Q: Which surface of the target does the binder cover? The target is a DUF3870 domain-containing protein from Pseudonocardiaceae, and the binder is a nanobody.

Target: MDARKHMIVVGYAKVPAQSTTHATREFFSISLLVEPPDSRVLAVDSTAATAMAREWLSSLLVGADLTADDAPYLAAVDRNYVGTAAGSIKQAIRDAWRRFPAG

Starting nanobody: QVQLVESGGGLVQAGGSLRLSCAASRSDILVIEMGWYRQAPGKQRELVADIFHDGDADYADSVKGRFTIARDNAKNTAYLQMNSLKPEDTAVYYCNAFIELLGVEELWGQGTQVTVSS

Backbone model:
């Protein structure tokens, strides 16, 4: 990783609130590493709670082309991620794709 | 340092309208979510509305259909349009935002009085 050559694209998602009184507000995030002008994801990190979930997200997204449609990855989450965080994962993926400069 | 600059409060007759604005003092940062909380005398602070930076908005049941939240991401500014105001809407309205710096940081505005007279 070389910050002078690599770009990080961060996507955010809501984490469902446990209280309406604003005791704590949390966001889920994914970080996607690219080396411009290449738009393919080289590495992935996330705020997922377990190493297995972080590794699973990395295996899903490494090699993805940020200039192409995110639909296959959203579909893979729907098929292969069984848990309450699936919505947050998809929101974060869509957010990262939207923040990447189209080019 | 980032600050929230609020405007738009005041006194209005029941049935009237007001528009609140809240702008982050920097436009070159990501504001992940913006919104308003309100606190009436003798009550707990409660969520009114919030809006994620993708435009996804949530509303308290008590304001659904009367209030609309929107944001302009280029200006890091949120707007709360308050229509059909009731005396029960009388409160101090606090802008709230979450920004991305070295992590996620929470900001609060100073609060804006909204008073709805019957």
């Amino acid at each position: 990783m070389d910050a002078r050559k690599h770009m990080i694209v961060v996507g955010y998602a809501k984490v469902p609130a446990q209280s309406t009184t604003h005791a704590t507000r949390e966001f889920f995030s994914i970080s996607l590493l690219v080396e411009p002008p290449d738009s393919r994801v080289l590495a992935v990190d996330s705020t997922a709670a377990t190493a297995m979930a972080r590794e699973w997200l990395s295996s899903l997204l490494v090699g993805a082309d940020l200039t192409a449609d995110d639909a296959p990855y959203l579909a893979a989450v729907d098929r292969n991620y069984v848990g309450t965080a699936a919505g947050s994962i998809k929101q974060a993926i869509r957010d990262a794709w939207r923040r990447f400069p189209a080019g | 340092q980032v600050q929230l600059v609020e405007s738009g409060g005041g006194l209005v007759q029941a049935g009237g309208s007001l528009r609140l604005s809240c702008a982050a003092s920097r436009s070159d940062i990501l504001v992940i979510e913006m919104g308003w909380y309100r606190q009436a005398p003798g009550k707990q602070r409660e969520l009114v509305a919030d809006i994620f930076h993708d435009g996804d908005a949530d509303y308290a049941d008590s304001v659904k259909g009367r209030f609309t939240i929107a944001r302009d991401n280029a200006k890091n500014t949120a707007y709360l349009q308050m229509n059909s105001l009731k005396p029960e809407d009388t409160a101090v309205y606090y802008c709230n935002a979450f920004i991305e710096l070295l992590g996620v940081e929470e900001l609060w505005g100073q609060g804006t009085q909204v008073t709805v007279s019957s």

A: It covers the target's strand residues Tyr12, Lys14 and Phe27, a loop carrying His22 and Arg25, and a helical patch with Asp95, Arg98 and Arg99. All structures and binding effects here are computed, not measured. Numbering runs sequentially along each chain, without an antibody scheme.

Q: What do L30H and I32F do in CDR1? Both original residues touch the target's Tyr12, and Ile32 also meets its Phe27.

A: Predicted binding is far weaker, so the starting design remains the parent, the best design so far. No reliable pose emerges; added polarity or bulk may disturb the packing.

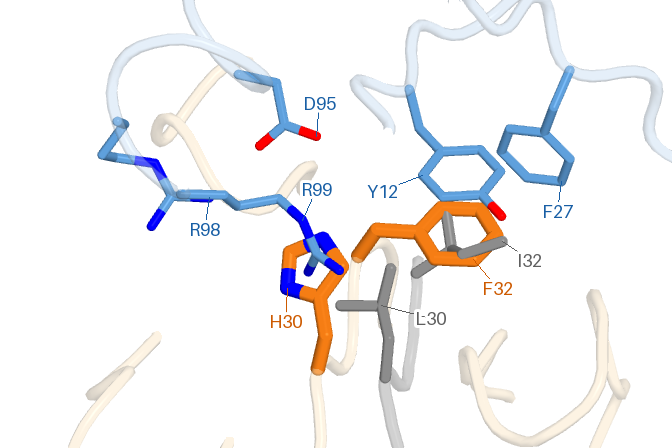
L30H and I32F near target Tyr12 and Phe27, with old side chains gray, new ones orange and target residues blue. Only one of the repeated predictions is pictured each time, with dashes for its possible hydrogen bonds; a bond that most other predictions lack is treated as absent in the text.

Q: What about E33D, H53Q and N96Y? Glu33 pairs with target Arg25 and touches Phe27, His53 hydrogen-bonds to target Asp95 and Arg98, and Asn96 grazes target His22.

A: The variant is expected to hurt binding. Its placement is uncertain, so contacts cannot say which replacement is responsible.

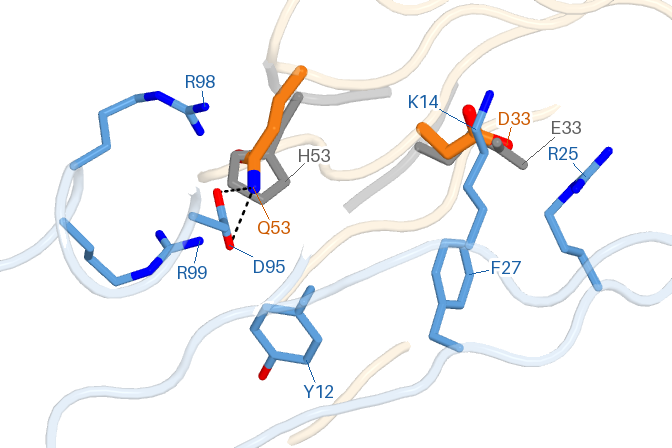
H53Q and E33D with target Arg25, Phe27, Asp95 and Arg98.

Q: And F52Y with E100R? Phe52 in CDR2 lies against target Tyr12, Ala13, Lys14, Phe27 and Gln91. Glu100 in CDR3 bonds to target Tyr12 and Arg99.

A: The modelled interface deteriorates sharply, leaving no dependable pose. Arginine could repel the target's Arg99, and the added hydroxyl may not fit at position 52.

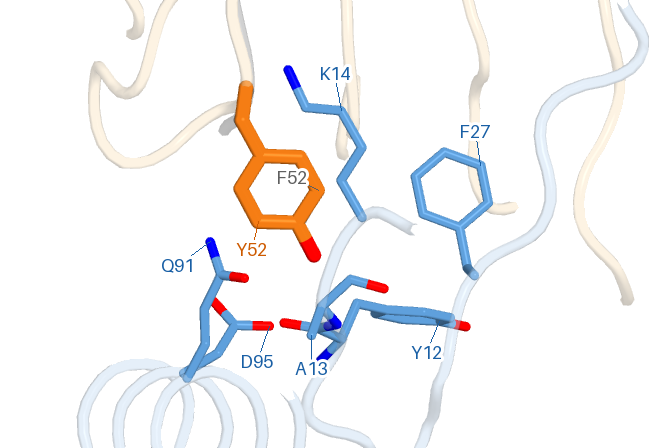
F52Y among target Tyr12, Lys14, Phe27 and Gln91.

Q: How do L30Y and D54S fare? Leu30 rests on target Tyr12, while Asp54 in CDR2 only brushes target Gln91 and Arg98.

A: Predicted binding is stronger, and this variant becomes the parent. Tyr30 packs against target Tyr12 and Arg99 and hydrogen-bonds to Asp95 and Arg98, while Ser54 stays marginal. The binder's Glu33 and Asp50 gain salt bridges to target Lys14 as its Asp56 loses that pairing, and Asp50 also reaches target Arg25. Tyrosine plausibly helps by spanning strand and helix, though its effect is not isolated.

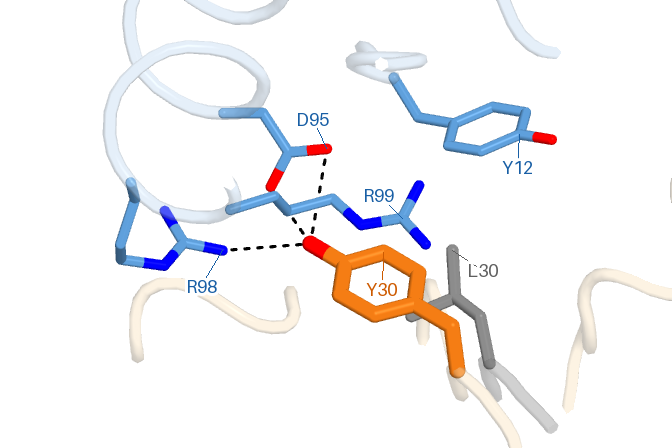
L30Y with target Tyr12, Asp95, Arg98 and Arg99.

Q: What follows from I32Y, F98Q and E100M? Ile32 contacts target Tyr12 and Phe27, Phe98 in CDR3 covers target Arg25 and Phe27, and Glu100 bonds to target Tyr12 and Arg99.

A: This variant is much less likely to bind, by the model. It has no trustworthy pose, but losing a ring and a charge while enlarging position 32 could all contribute.

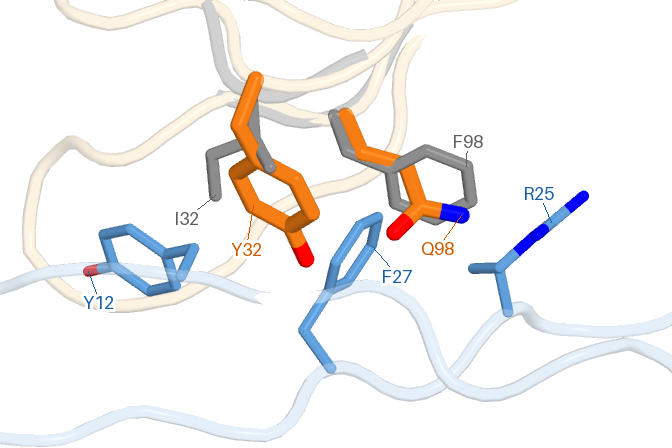
I32Y and F98Q laid onto the parent's pose, beside target Tyr12, Arg25 and Phe27.

Q: What about F52L and D58E? Phe52 sits on the target's strands, and Asp58 in CDR2 forms a salt bridge with target Lys14.

A: They are predicted to diminish binding greatly. The geometry is unresolved; leucine may cover too little of the surface that the ring occupies.

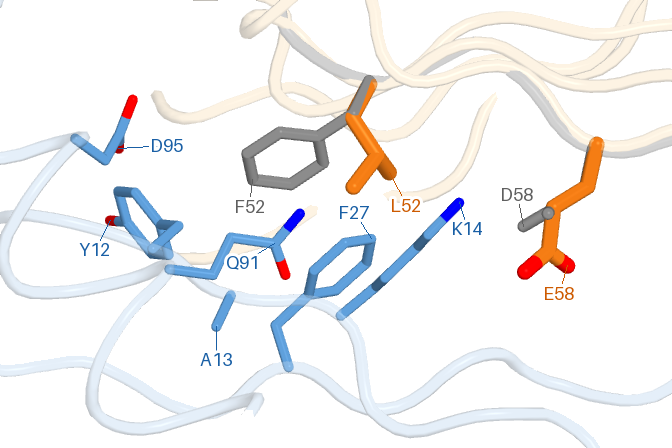
F52L and D58E overlaid on the parent's pose, near target Tyr12, Lys14 and Phe27.

Q: And Y30F with S54N? Tyr30 hydrogen-bonds to target Asp95 and Arg98, and Ser54 hardly reaches that arginine.

A: The modelled interface deteriorates. Phe30 still packs against target Tyr12 and Arg99 but lacks the hydrogen bonds, a likely cost. The binder's Phe52 also loses target Ala13 and Gln91, and new helix contacts from its Asn54 and His53 apparently do not compensate.

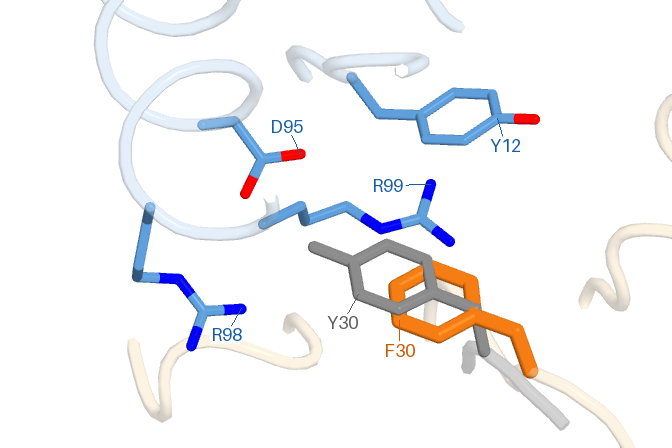
Y30F beside target Tyr12, Asp95, Arg98 and Arg99.

Q: What do Y30Q and D50E do? Tyr30 links target Tyr12 to the helix, and Asp50 in CDR2 pairs with target Lys14 and Arg25.

A: Predicted binding is much weaker, with no settled pose. Glutamate keeps the charge, so the missing ring at position 30 is the likelier cause.

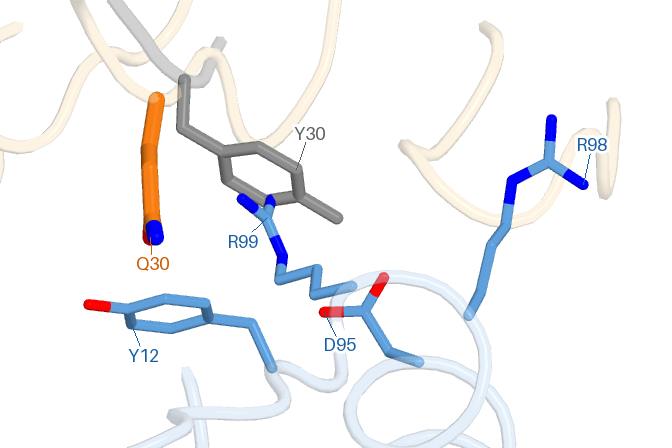
Y30Q near target Tyr12, Asp95 and Arg99.

Q: How about F52S and F98E? Both phenylalanines touch target Phe27, with Phe52 also on Tyr12 and Phe98 on Arg25.

A: The pair is expected to hurt badly. New contacts cannot be assigned, but small or charged side chains probably leave this aromatic surface poorly covered.

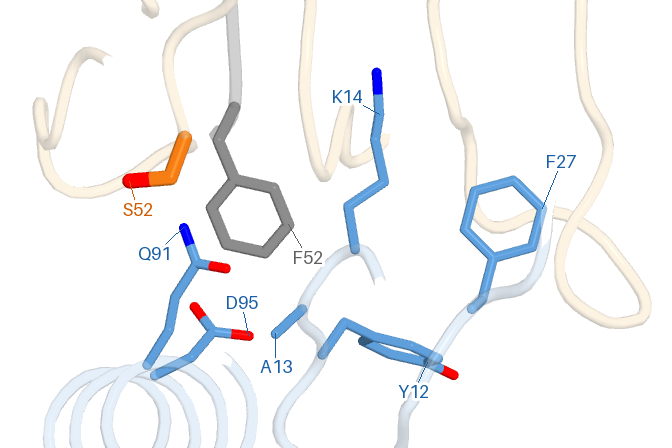
F52S among target Tyr12, Ala13, Lys14 and Phe27.

Q: And Y30F with F98Y? Tyr30 bonds to the target's helix, and Phe98 leans on target Arg25 and Phe27.

A: Binding is less likely, by the model. Tyr98 keeps its packing and adds a hydrogen bond to the backbone of target Arg25, while Phe30 loses the helix hydrogen bonds. Both Y30F variants fall behind, which suggests that the hydroxyl at position 30 matters.

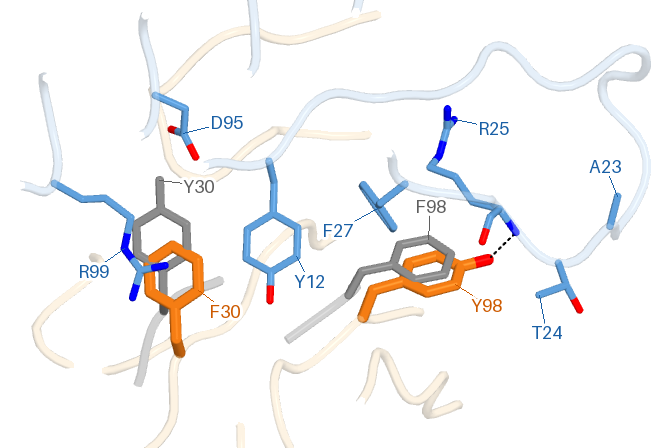
F98Y and Y30F with target Tyr12, Arg25, Phe27 and Asp95.

Q: What happens with Y30K and V104M? Tyr30 lies against target Tyr12 and Arg99, and Val104 in CDR3 against target Tyr12 and Phe27.

A: The modelled interface deteriorates greatly. Lys30 pairs with target Asp95 and bonds to the Val10 backbone, but sits near the positive Arg99, where repulsion may outweigh those gains. Met104 keeps valine's partners, while the binder's Leu47 loses a backbone hydrogen bond to target Thr20.

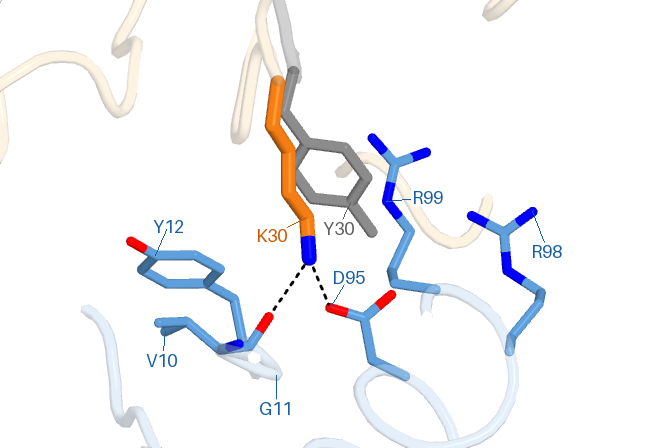
Y30K with target Val10, Tyr12, Asp95 and Arg99.

Q: What about Y30L and I32V? Both parent residues touch target Tyr12, with Tyr30 also reaching the helix and Ile32 reaching target Phe27.

A: Predicted binding is far weaker. No clear pose forms, though leucine cannot supply tyrosine's hydrogen bonds and the shorter valine may leave a gap.

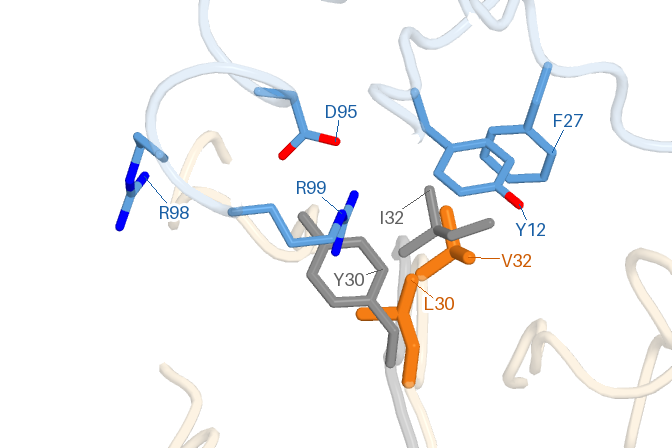
Y30L and I32V near target Tyr12, Phe27 and Asp95.

Q: And Y30N with I32F, replacing those same neighbours of target Tyr12?

A: The variant is far less likely to bind, by the model, and its placement is unreliable. Asparagine may be too short to reach the helix, and phenylalanine too bulky for position 32.

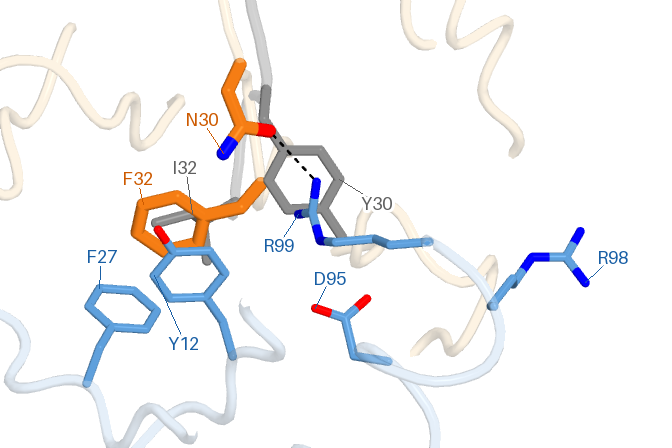
Y30N and I32F beside target Tyr12, Phe27 and Arg99.

Q: How do Y30Q and D58Y fare? Tyr30 spans target Tyr12 and the helix, and Asp58 pairs with target Lys14.

A: They are expected to hurt severely. Without a credible pose, the loss of ring packing and of a salt bridge is only a plausible explanation.

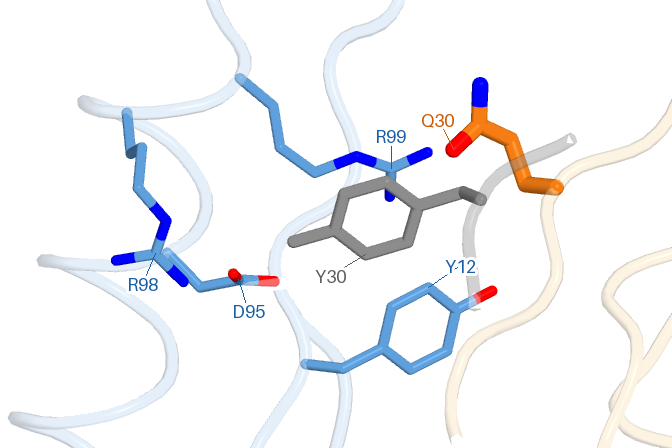
Y30Q with target Tyr12, Asp95 and Arg98.

Q: What do D50E, H53S and F98Y do? Asp50 pairs with target Lys14 and Arg25, His53 bonds to target Arg98, and Phe98 covers target Arg25 and Phe27.

A: Together they are predicted to boost binding, and all pass into the new parent. Glu50 keeps the salt bridges, Ser53 hydrogen-bonds to target Asp95 and Arg98, and Tyr98 adds a bond to the target's Arg25 backbone. The binder's Glu33 loses touch with target Phe27. The added hydrogen bonds may explain the gain, but no single replacement can be credited.

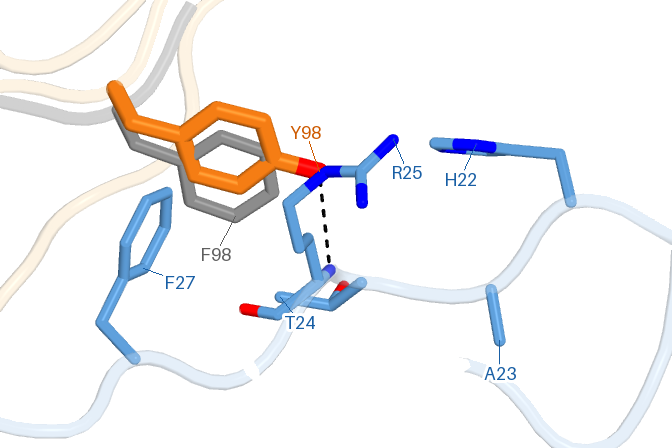
F98Y near target His22, Arg25 and Phe27.

Q: And Y30K with E106M? Tyr30 now contacts target Tyr12, Asp95 and Arg99, while Glu106 in CDR3 hydrogen-bonds to target His22 and Thr24.

A: Predicted binding is much weaker, and the arrangement is uncertain. Lysine may again be repelled by target Arg99, and methionine is a poor partner for the loop's polar groups.

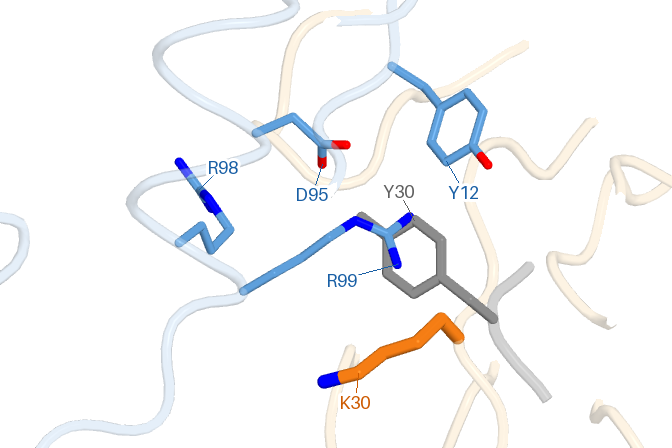
Y30K beside target Tyr12, Asp95 and Arg99.

Q: What about E33L and L102A? Glu33 in CDR1 forms salt bridges with target Lys14 and Arg25, and Leu102 in CDR3 has no lasting contact.

A: The modelled interface improves, making this variant the parent. Leu33 packs against target Lys14 and Phe27, while Ala102 remains unengaged. Nonpolar packing may be worth more than charge here, since the binder's Glu50 already pairs with both basic residues. An indirect effect of L102A remains possible.

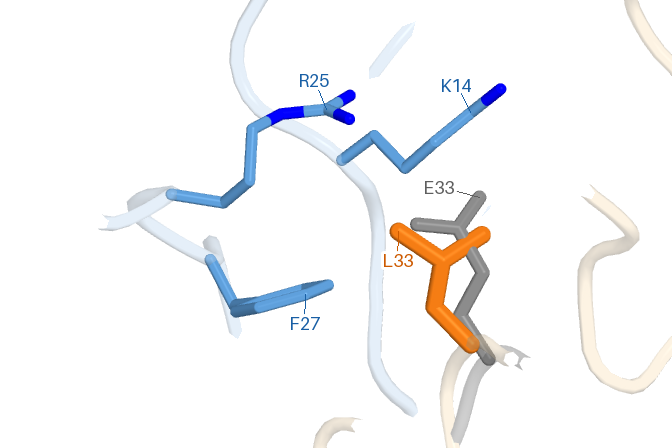
E33L with target Lys14, Arg25 and Phe27.

Q: What comes of I32S and V104L? Both old side chains rest on target Tyr12 and Phe27.

A: They are predicted to diminish binding steeply, with no convincing pose. Serine probably gives up nonpolar contact, and leucine may crowd the rings.

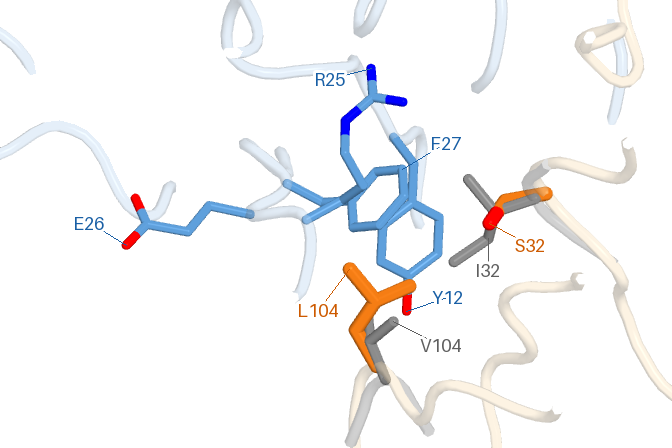
V104L and I32S placed on the parent's pose, near target Tyr12 and Phe27.

Q: And Y98I with E106H? Tyr98 bonds to target His22 and the Arg25 backbone while packing on Arg25 and Phe27. Glu106 bonds to target His22 and Thr24.

A: The modelled interface deteriorates markedly. Ile98 retains only target Phe27, and His106 merely skims target Arg25. Losing these hydrogen bonds to the loop is the likely reason.

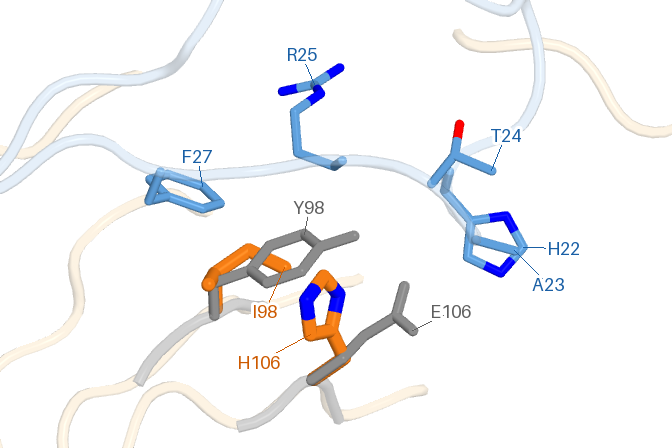
Y98I and E106H with target His22, Thr24, Arg25 and Phe27.

Q: Which design comes out best overall?

A: The one carrying L30Y, E33L, D50E, H53S, D54S, F98Y and L102A. Its predicted binding is far stronger than the starting nanobody's, and its interface is modelled with confidence.

Final nanobody: QVQLVESGGGLVQAGGSLRLSCAASRSDIYVILMGWYRQAPGKQRELVAEIFSSGDADYADSVKGRFTIARDNAKNTAYLQMNSLKPEDTAVYYCNAYIELAGVEELWGQGTQVTVSS

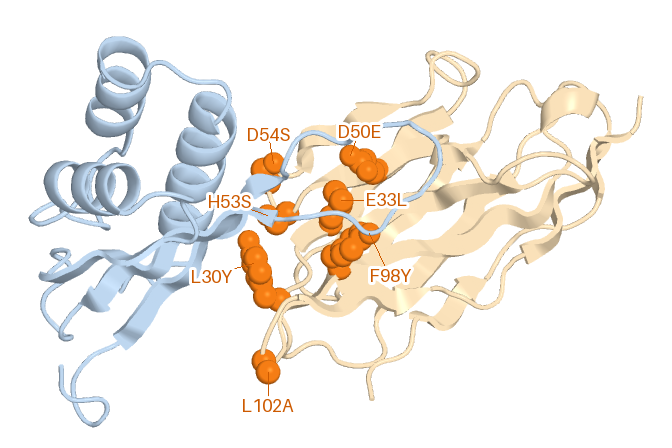
The whole final complex, with the target pale blue, the binder pale orange and side chains that differ from the start as orange spheres.

Q: What does this target want from a binder?

A: The predictions favor nonpolar cover over the target's Tyr12, Lys14 and Phe27, supplied by the binder's Ile32, Leu33, Phe52 and Val104. They favor tyrosines at positions 30 and 98, whose rings pack while their hydroxyls can bond to the helix and loop, and they accommodate a small polar Ser53 by target Asp95. Acidic binder residues complete the site: Glu50 and Asp58 by target Lys14, Glu100 by target Arg99, and Glu106 by target His22 and Thr24.

They argue against losing the ring or hydroxyl at 30, resizing Ile32, replacing Phe52, removing the ring at 98 or the acid at 106, and placing positive charge near target Arg99. Because every variant combines replacements, each of these preferences is an inference.